# Fitting a nanobody to ferrous iron transport protein A

The target, ferrous iron transport protein A from Caulobacteraceae, presents strands and loops where greasy side chains lie among histidines and charged groups. A binder must cover the nonpolar patches without stranding polar groups away from water. Every structure and effect described here is computed, and none has been confirmed by experiment.

Target sequence: MSNVIQLSEARVGDRGVITHVGGGRMGEHDSELERRLLELGFVEGAQVHLIHQGIVRRDPIALRVDDMTVALRRREAANLTIQLNGPFAEAAE

Starting nanobody: QVQLQESGGGLVQPGGSLRLSCAASGRASDDDVYGWFRQAPGKGREFVASILEAVNIIDYTDSVKGRFTISRDNAKNTMYLQMNNLKPEDTATYYCARFRPGYGNSFNSPYAHWGQGTQVTVSS

The two are predicted to dock like this:
């Protein structure tokens, strides 16, 4: 049962695949932000993993995008739609 | 496995400075989050500062902002907390912590690794 969410709604530990870039529910288009997101590797099909967030305000968020680590504010991440993988289970070591 | 060892605590007068160190052993990743927490007698452990150096995400609790600075040595495996303009309210045992990426970023994380603590006492 995977869910489709905006990346801005993700919690630390969530993993997913980008399904859409841009055109958030607010309808505002920011072509410069979309271009920067694409240049950072946030493209359809890319794997993302939310690995950390600011402890006080839960912002910015740190994301692993394929092999890169990138920081975004949640407002910026609202421009990324992801399909969540199943619940992330902590690996038994 | 990871082991963390704090040092640099002590007794200091109000207005003074101390520099805490946290030496980490074992494998390190630039995606690891390091933090400082403190616990005063009779109180819960509270967040002080954290750093994720890979993307320069640095946080401080409001009461220490402007007075404390968290940093990491470029040679890695050692984190510091520079504490300036110390106040009696800063008196506590200070713990460093390392959090695995993606498993939580609070003192309640089951995958956090903690040091043994170092005492900081600020009194006139």

Numbering is sequential along each chain, not by an antibody scheme. Residues belong to the nanobody unless labelled as the target's. Its three binding loops are CDR1, CDR2 and CDR3.

## 1. V33F, I57M, G104S

Val33 in CDR1 rests on target His52, Ile57 in CDR2 covers target His52, Pro60, Ala62 and Ala71, and Gly104 in CDR3 grazes target Val12. For this variant, predicted binding improves, and all three mutations carry forward.

Phe33 and Ser104 keep the old partners, while Met57 lies against target Gln53 and Pro60. Flexible methionine may suit this uneven surface, but its contribution is not isolated.

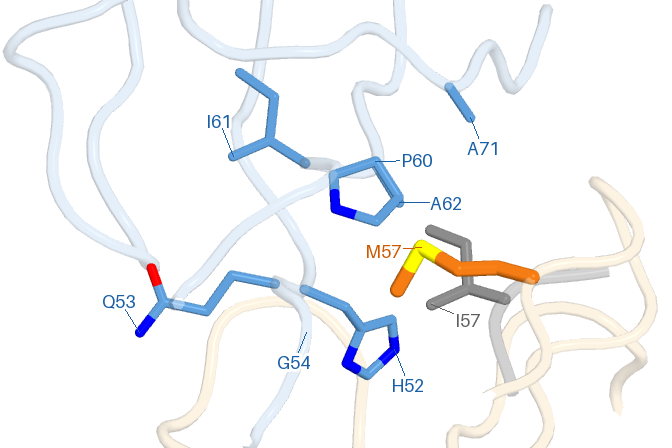
I57M near target His52, Gln53 and Pro60, with the old side chain gray, the new one orange and target residues blue. Each close-up shows one of several predicted models, with close polar atoms joined by dashes; the text goes by what most predictions agree on, which may be fewer bonds.

## 2. D31E, F99H, R100K

Asp31 in CDR1 touches target Ile51, hydrogen-bonds to target His52 and Thr69, and pairs with target Arg64. In CDR3, Phe99 and Arg100 skim target His52, with Arg100 also near target Ile51. Modelled binding is impaired, and the mutations are dropped.

Glu31 keeps the polar links, but positions 31 and 100 both lose target Ile51. Poorer coverage of that nonpolar side chain may contribute.

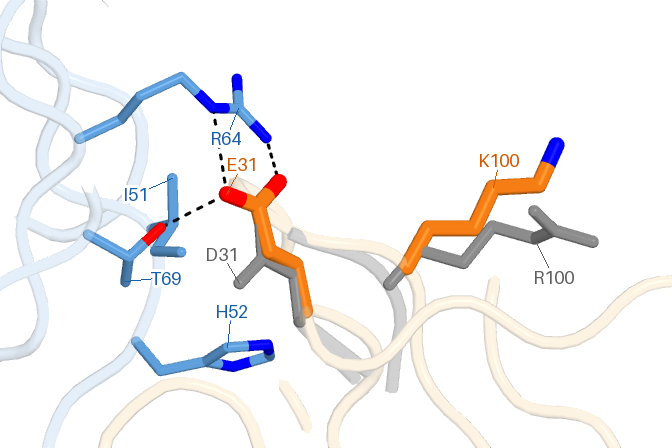
D31E and R100K near target Ile51, His52, Arg64 and Thr69.

## 3. F99R, P101V, G102D

In CDR3, Phe99 brushes target His52, Pro101 sits on target Ile51, and Gly102 hydrogen-bonds to that isoleucine, backbone to backbone. The complex is predicted to form far less readily, so the variant is discarded.

The nanobody shifts, bringing Val101 onto target Pro60 and Ala71 and leaving Arg99 without a steady partner. Proline restricts a backbone and glycine permits unusual turns, so replacing both may reshape the loop.

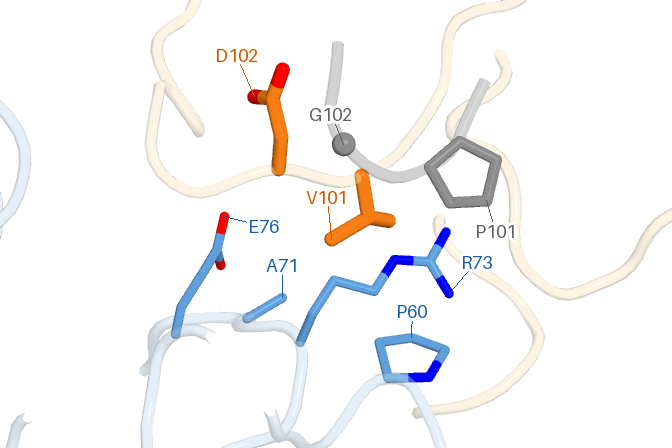
P101V and G102D near target Pro60, Ala71, Arg73 and Glu76, with the old binder overlaid on the new pose.

## 4. D32Y, F33V

In CDR1, Asp32 lightly touches target His52, and Phe33, here reverted to valine, leans on it. The modelled interface is plausibly more stable, making this the best design so far.

Val33 still meets target His52, so a ring seems unnecessary there. Tyr32 has no steady partner. Met57 gains target His52 and Ala62, while Asp31 loses its salt bridge. These mixed changes do not clearly explain the gain.

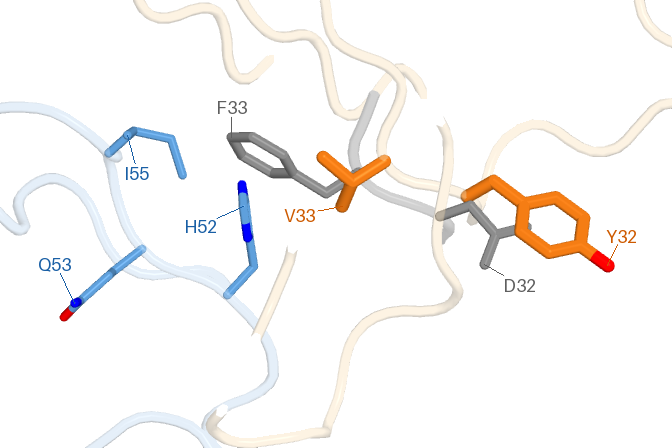
F33V and D32Y near target His52, Gln53 and Ile55.

## 5. F99R, F107Q

Two CDR3 rings are replaced: Phe99 now presses on target His52, and Phe107 on target Ile55. Predicted binding deteriorates, and neither mutation is kept.

The pose moves, Arg99 makes only glancing contacts, and Gln107 holds nothing steadily. Asp59 also loses its hydrogen bonds to the backbone of target Ile55 and Val56. Polar side chains probably cover these surfaces less well than rings.

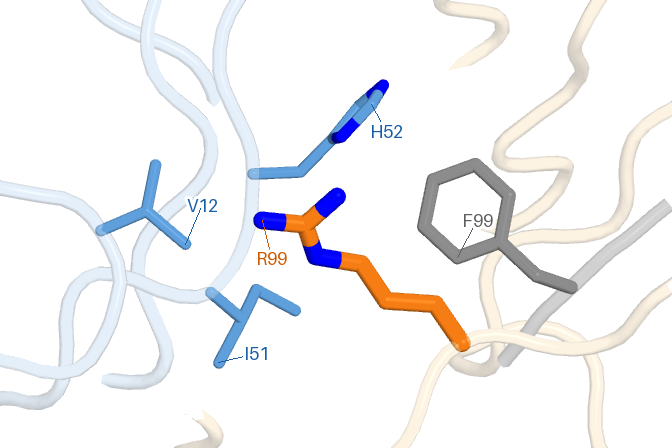
F99R near target Val12, Ile51 and His52.

## 6. S50M, V55A, P101T

In CDR2, Ser50 grazes target Ile55 and Val55 nestles against target Thr69, Val70 and Ala71. Pro101 covers target Ile51. Computed binding is severely impaired, and the variant is set aside.

No reliable arrangement of the complex emerges. Alanine offers less surface, threonine loosens the backbone and methionine needs more room, so any of them could be responsible.

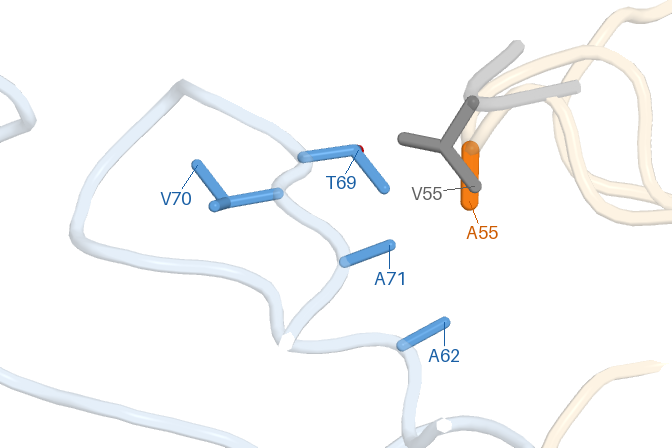
V55A overlaid on the earlier design's pose, near target Ala62, Thr69, Val70 and Ala71.

## 7. L52S, D59E, G102S

In CDR2, Leu52 lies on target His52 and Asp59 hydrogen-bonds to the backbone of target Ile55 and Val56. Gly102 bonds through its backbone to target His49 and Ile51. The complex is expected to form much less readily, and the mutations are dropped.

Its geometry is too uncertain to read. Ser52 gives up nonpolar bulk, and Glu59, though equally charged, may overshoot hydrogen bonds that fit aspartate.

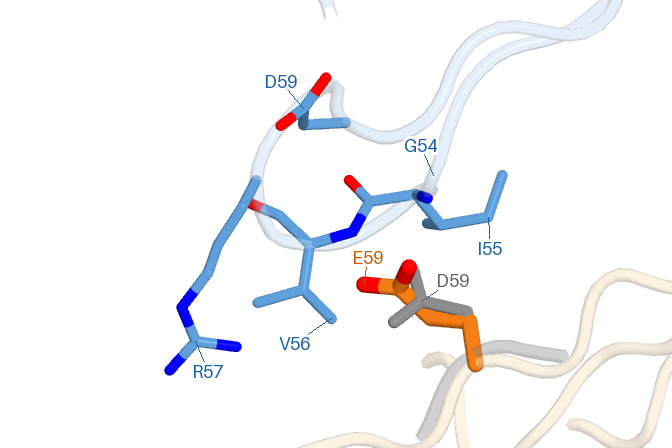
D59E overlaid on the earlier design's pose, near target Gly54, Ile55, Val56 and Arg57.

## 8. R100H, G102I

Arg100 has no steady partner, while Gly102 makes its backbone bonds to target His49 and Ile51. The predicted interface is plausibly as stable as before, so the best design so far stands.

Ile102 trades those bonds for packing against target Arg64. His100 and Tyr103 reach Glu93 in the target's C-terminal tail, and Tyr103 pairs backbones with target Ala91. Phe99 leaves target His52. Gains and losses appear to cancel.

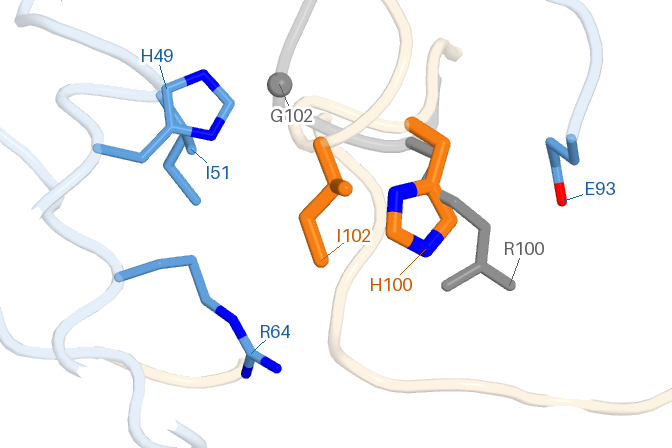
G102I and R100H near target His49, Ile51, Arg64 and Glu93.

## 9. F99Y, G102N, S104G

Phe99 rests on target His52, Gly102 bonds to target His49 and Ile51, and Ser104 skims target Val12. Predicted binding deteriorates sharply, and the variant is discarded.

Tyr99 hydrogen-bonds to target His52, Asn102 does so to target Arg64, and Gly104 brushes target Gly13. Exposed hydrogen bonds compete with water and may not repay the lost packing and backbone pairing.

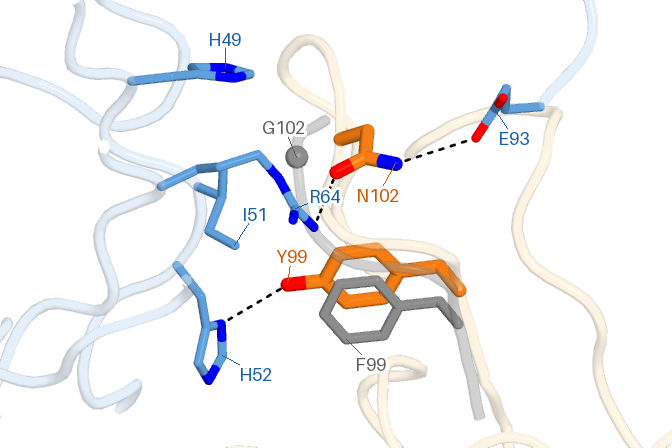
G102N and F99Y near target His49, Ile51, His52, Arg64 and Glu93.

## 10. D31E, G102I

Asp31 now only brushes target Arg64, and Gly102 holds target His49 and Ile51. Modelled binding is greatly impaired, so the pair is not kept.

No dependable pose is found. Since Ile102 is tolerated beside His100 in variant 8, it may need that neighbour, although an effect of Glu31 cannot be excluded.

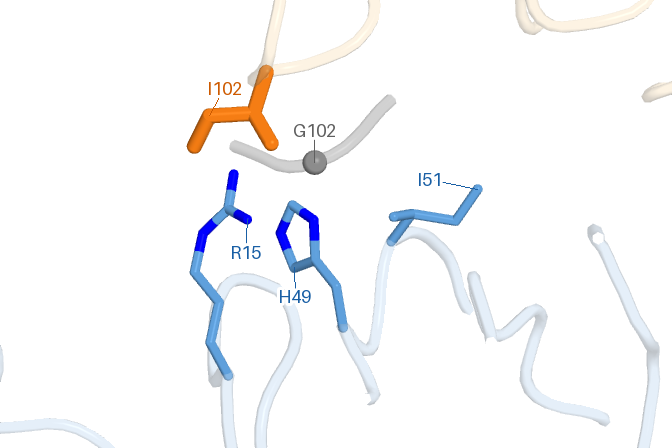
G102I overlaid on the earlier design's pose, near target Arg15, His49 and Ile51.

## 11. S50P, V55T, Y103K

Ser50 lies just beside target Ile55, Val55 covers target Thr69, Val70 and Ala71, and Tyr103 grazes target Val12. The complex is predicted to form far less readily, and all three are dropped.

The nanobody's placement is unresolved. Threonine puts a hydroxyl where valine has a methyl, and proline may distort the strand entering CDR2, but the causes cannot be separated.

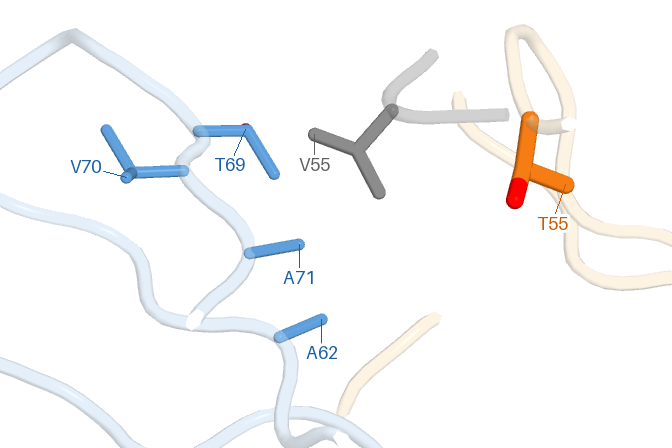
V55T overlaid on the earlier design's pose, near target Ala62, Thr69, Val70 and Ala71.

## 12. V55L, G102R

Val55 sits on the target strand from Thr69 to Ala71, and Gly102 bonds to target His49 and Ile51. The computed interface is plausibly much less stable, and the variant is set aside.

Leu55 keeps valine's partners and adds target Ala62. Arg102 loses the backbone bonds and approaches target Arg64. Repulsion between these positive charges is a likely cost, though leucine may share the blame.

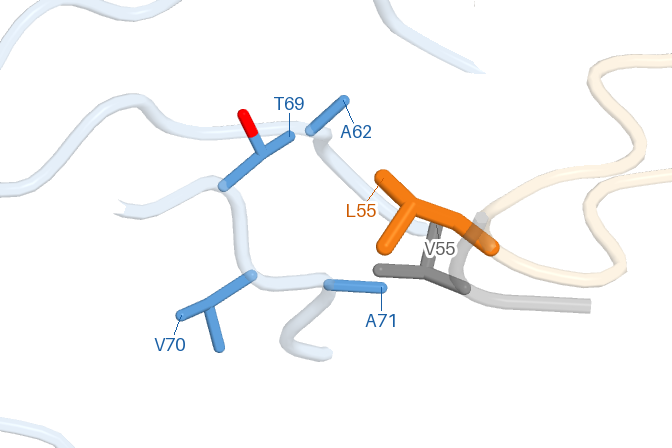
V55L near target Ala62, Thr69, Val70 and Ala71.

## 13. R100H, G102I, N108D

Arg100 and Asn108 in CDR3 lack steady partners, while Gly102 bonds to target His49 and Ile51. Predicted binding improves, and this becomes the best design so far.

As in variant 8, Ile102 lies against target Arg64 while His100 and Tyr103 engage the target's tail. Only N108D distinguishes the two variants, so it appears to tip the balance. Asp108 makes no steady target contact, leaving the mechanism unexplained.

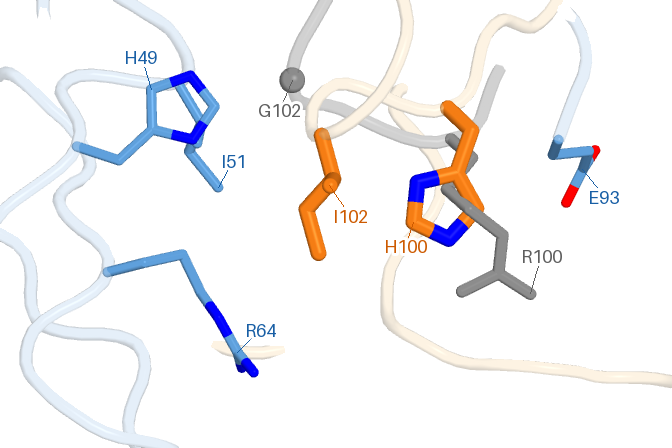
G102I and R100H near target His49, Ile51, Arg64 and Glu93.

## 14. M57I, Y103D, Y111D

Met57 spans target His52, Gln53, Pro60 and Ala62. In CDR3, Tyr103 holds target Ala91 and Glu93, and Tyr111 lies along target Glu90, Ala91 and Ala92. Modelled binding is impaired, and the mutations are dropped.

Ile57 still packs, on target Pro60, Ile61, Ala62 and Ala71. Neither aspartate holds the target, and Tyr32 loses contact with target Glu93. The acidic tail probably prefers broad rings to negative charges.

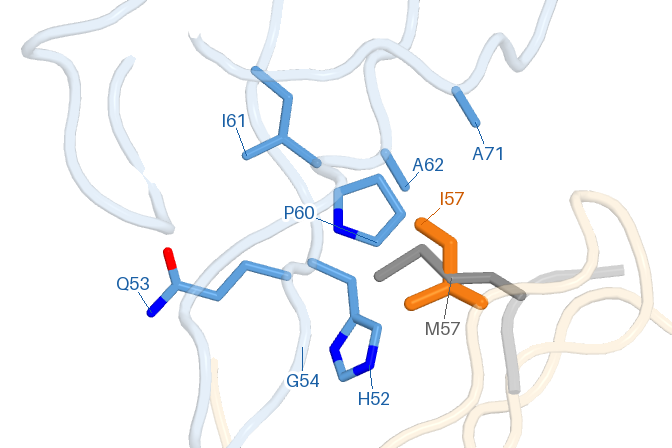
M57I near target His52, Gln53, Pro60, Ile61, Ala62 and Ala71.

## 15. I102D, Y103V

Ile102 leans on target Arg64, and Tyr103 engages target Ala91 and Glu93. The complex is expected to form far less readily, so neither mutation is kept.

Asp102 makes a salt bridge with target Arg64, but Val103 has no steady partner, and Tyr32 and His100 release target Glu93. The new charge pair apparently cannot make up for losing this hold on the tail.

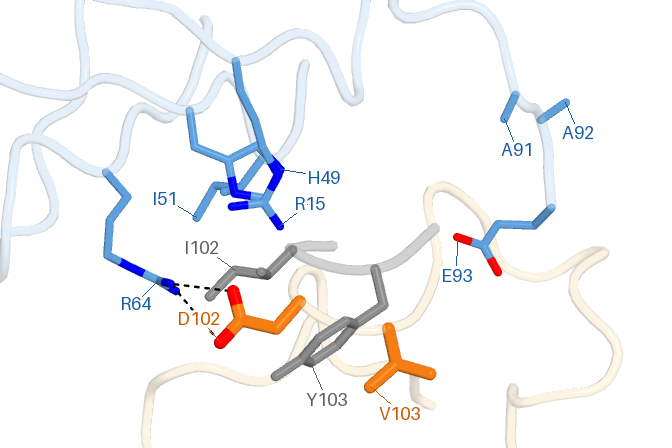
I102D and Y103V near target Arg64, Ala91, Ala92 and Glu93.

## 16. D31E, A54I

Neither Asp31 in CDR1 nor Ala54 in CDR2 touches the target steadily at this stage. The predicted interface is plausibly more stable, and both mutations carry forward.

Ile54 reaches target Thr69, extending the patch beside Val55, while Glu31 just brushes target Arg64. Added nonpolar packing is a reasonable explanation, although neither mutation is tested alone.

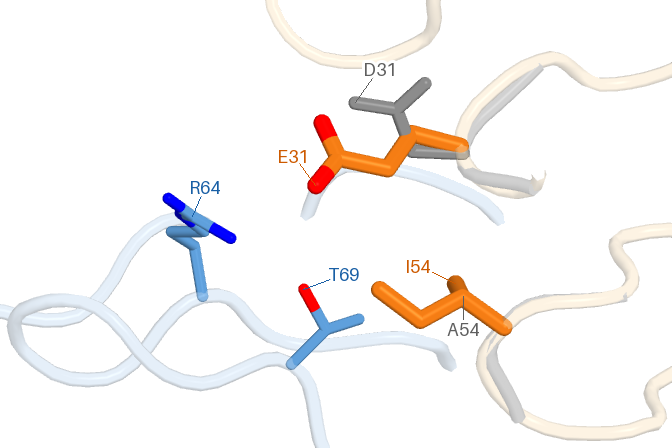
A54I and D31E near target Arg64 and Thr69.

## 17. Y103D, Y111D

Tyr103 holds target Ala91 and Glu93, and Tyr111 covers target Glu90 through Ala92. Predicted binding deteriorates, and the variant is discarded.

Neither aspartate finds a steady partner, and Tyr32 and His100 lose target Glu93. With Met57 retained, this supports the reading of variant 14: swapping these rings for acids likely sacrifices packing and repels the target's glutamates.

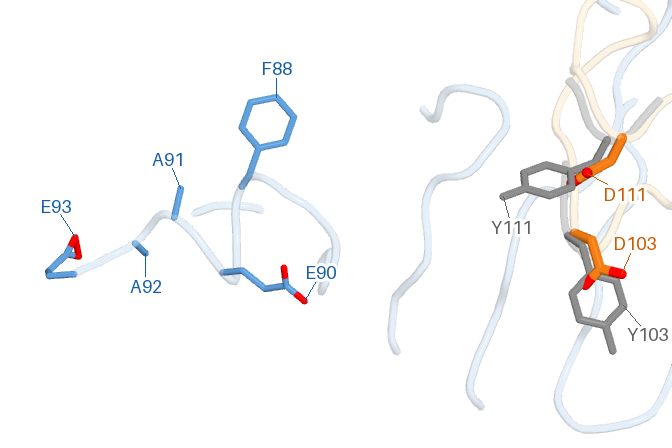
Y103D and Y111D near target Phe88, Glu90, Ala91, Ala92 and Glu93.

## What the target wants from a binder

Variant 16 is the best overall, with a confidently modelled interface and predicted binding far better than the start. It carries D31E, D32Y, A54I, I57M, R100H, G102I, G104S and N108D.

Final nanobody: QVQLQESGGGLVQPGGSLRLSCAASGRASDEYVYGWFRQAPGKGREFVASILEIVNMIDYTDSVKGRFTISRDNAKNTMYLQMNNLKPEDTATYYCARFHPIYSNSFDSPYAHWGQGTQVTVSS

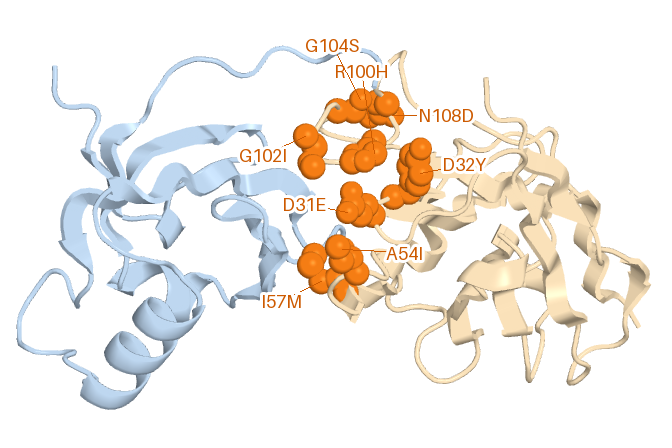
The final complex, with the target pale blue, the nanobody pale orange and side chains that differ from the start as orange spheres.

The predictions favor nonpolar side chains over the target's strands: Val33, Leu52 and Met57 around target His52, Ile54 and Val55 by target Thr69, Pro101 on target Ile51, and Ile102 against target Arg64. At the target's Ile55 and Val56 loop, they favor aromatic cover from Phe47 and Phe107 and a short acid, Asp59, to bond the backbone. Asp62 pairs with target Arg57 nearby.

For the target's acidic tail, they favor rings at positions 32, 100, 103 and 111, supported by hydrogen bonds from Asn105 and Ser109. Aspartate at 108 appears helpful without a direct contact.

They disfavor acids in place of Tyr103 and Tyr111, a positive charge at 102, and hydrogen bonds or salt bridges gained at the expense of packing. Every variant replacing Val55, Phe99 or Pro101 fares worse, though always with other mutations present, so the predictions cautiously favor leaving those three in place.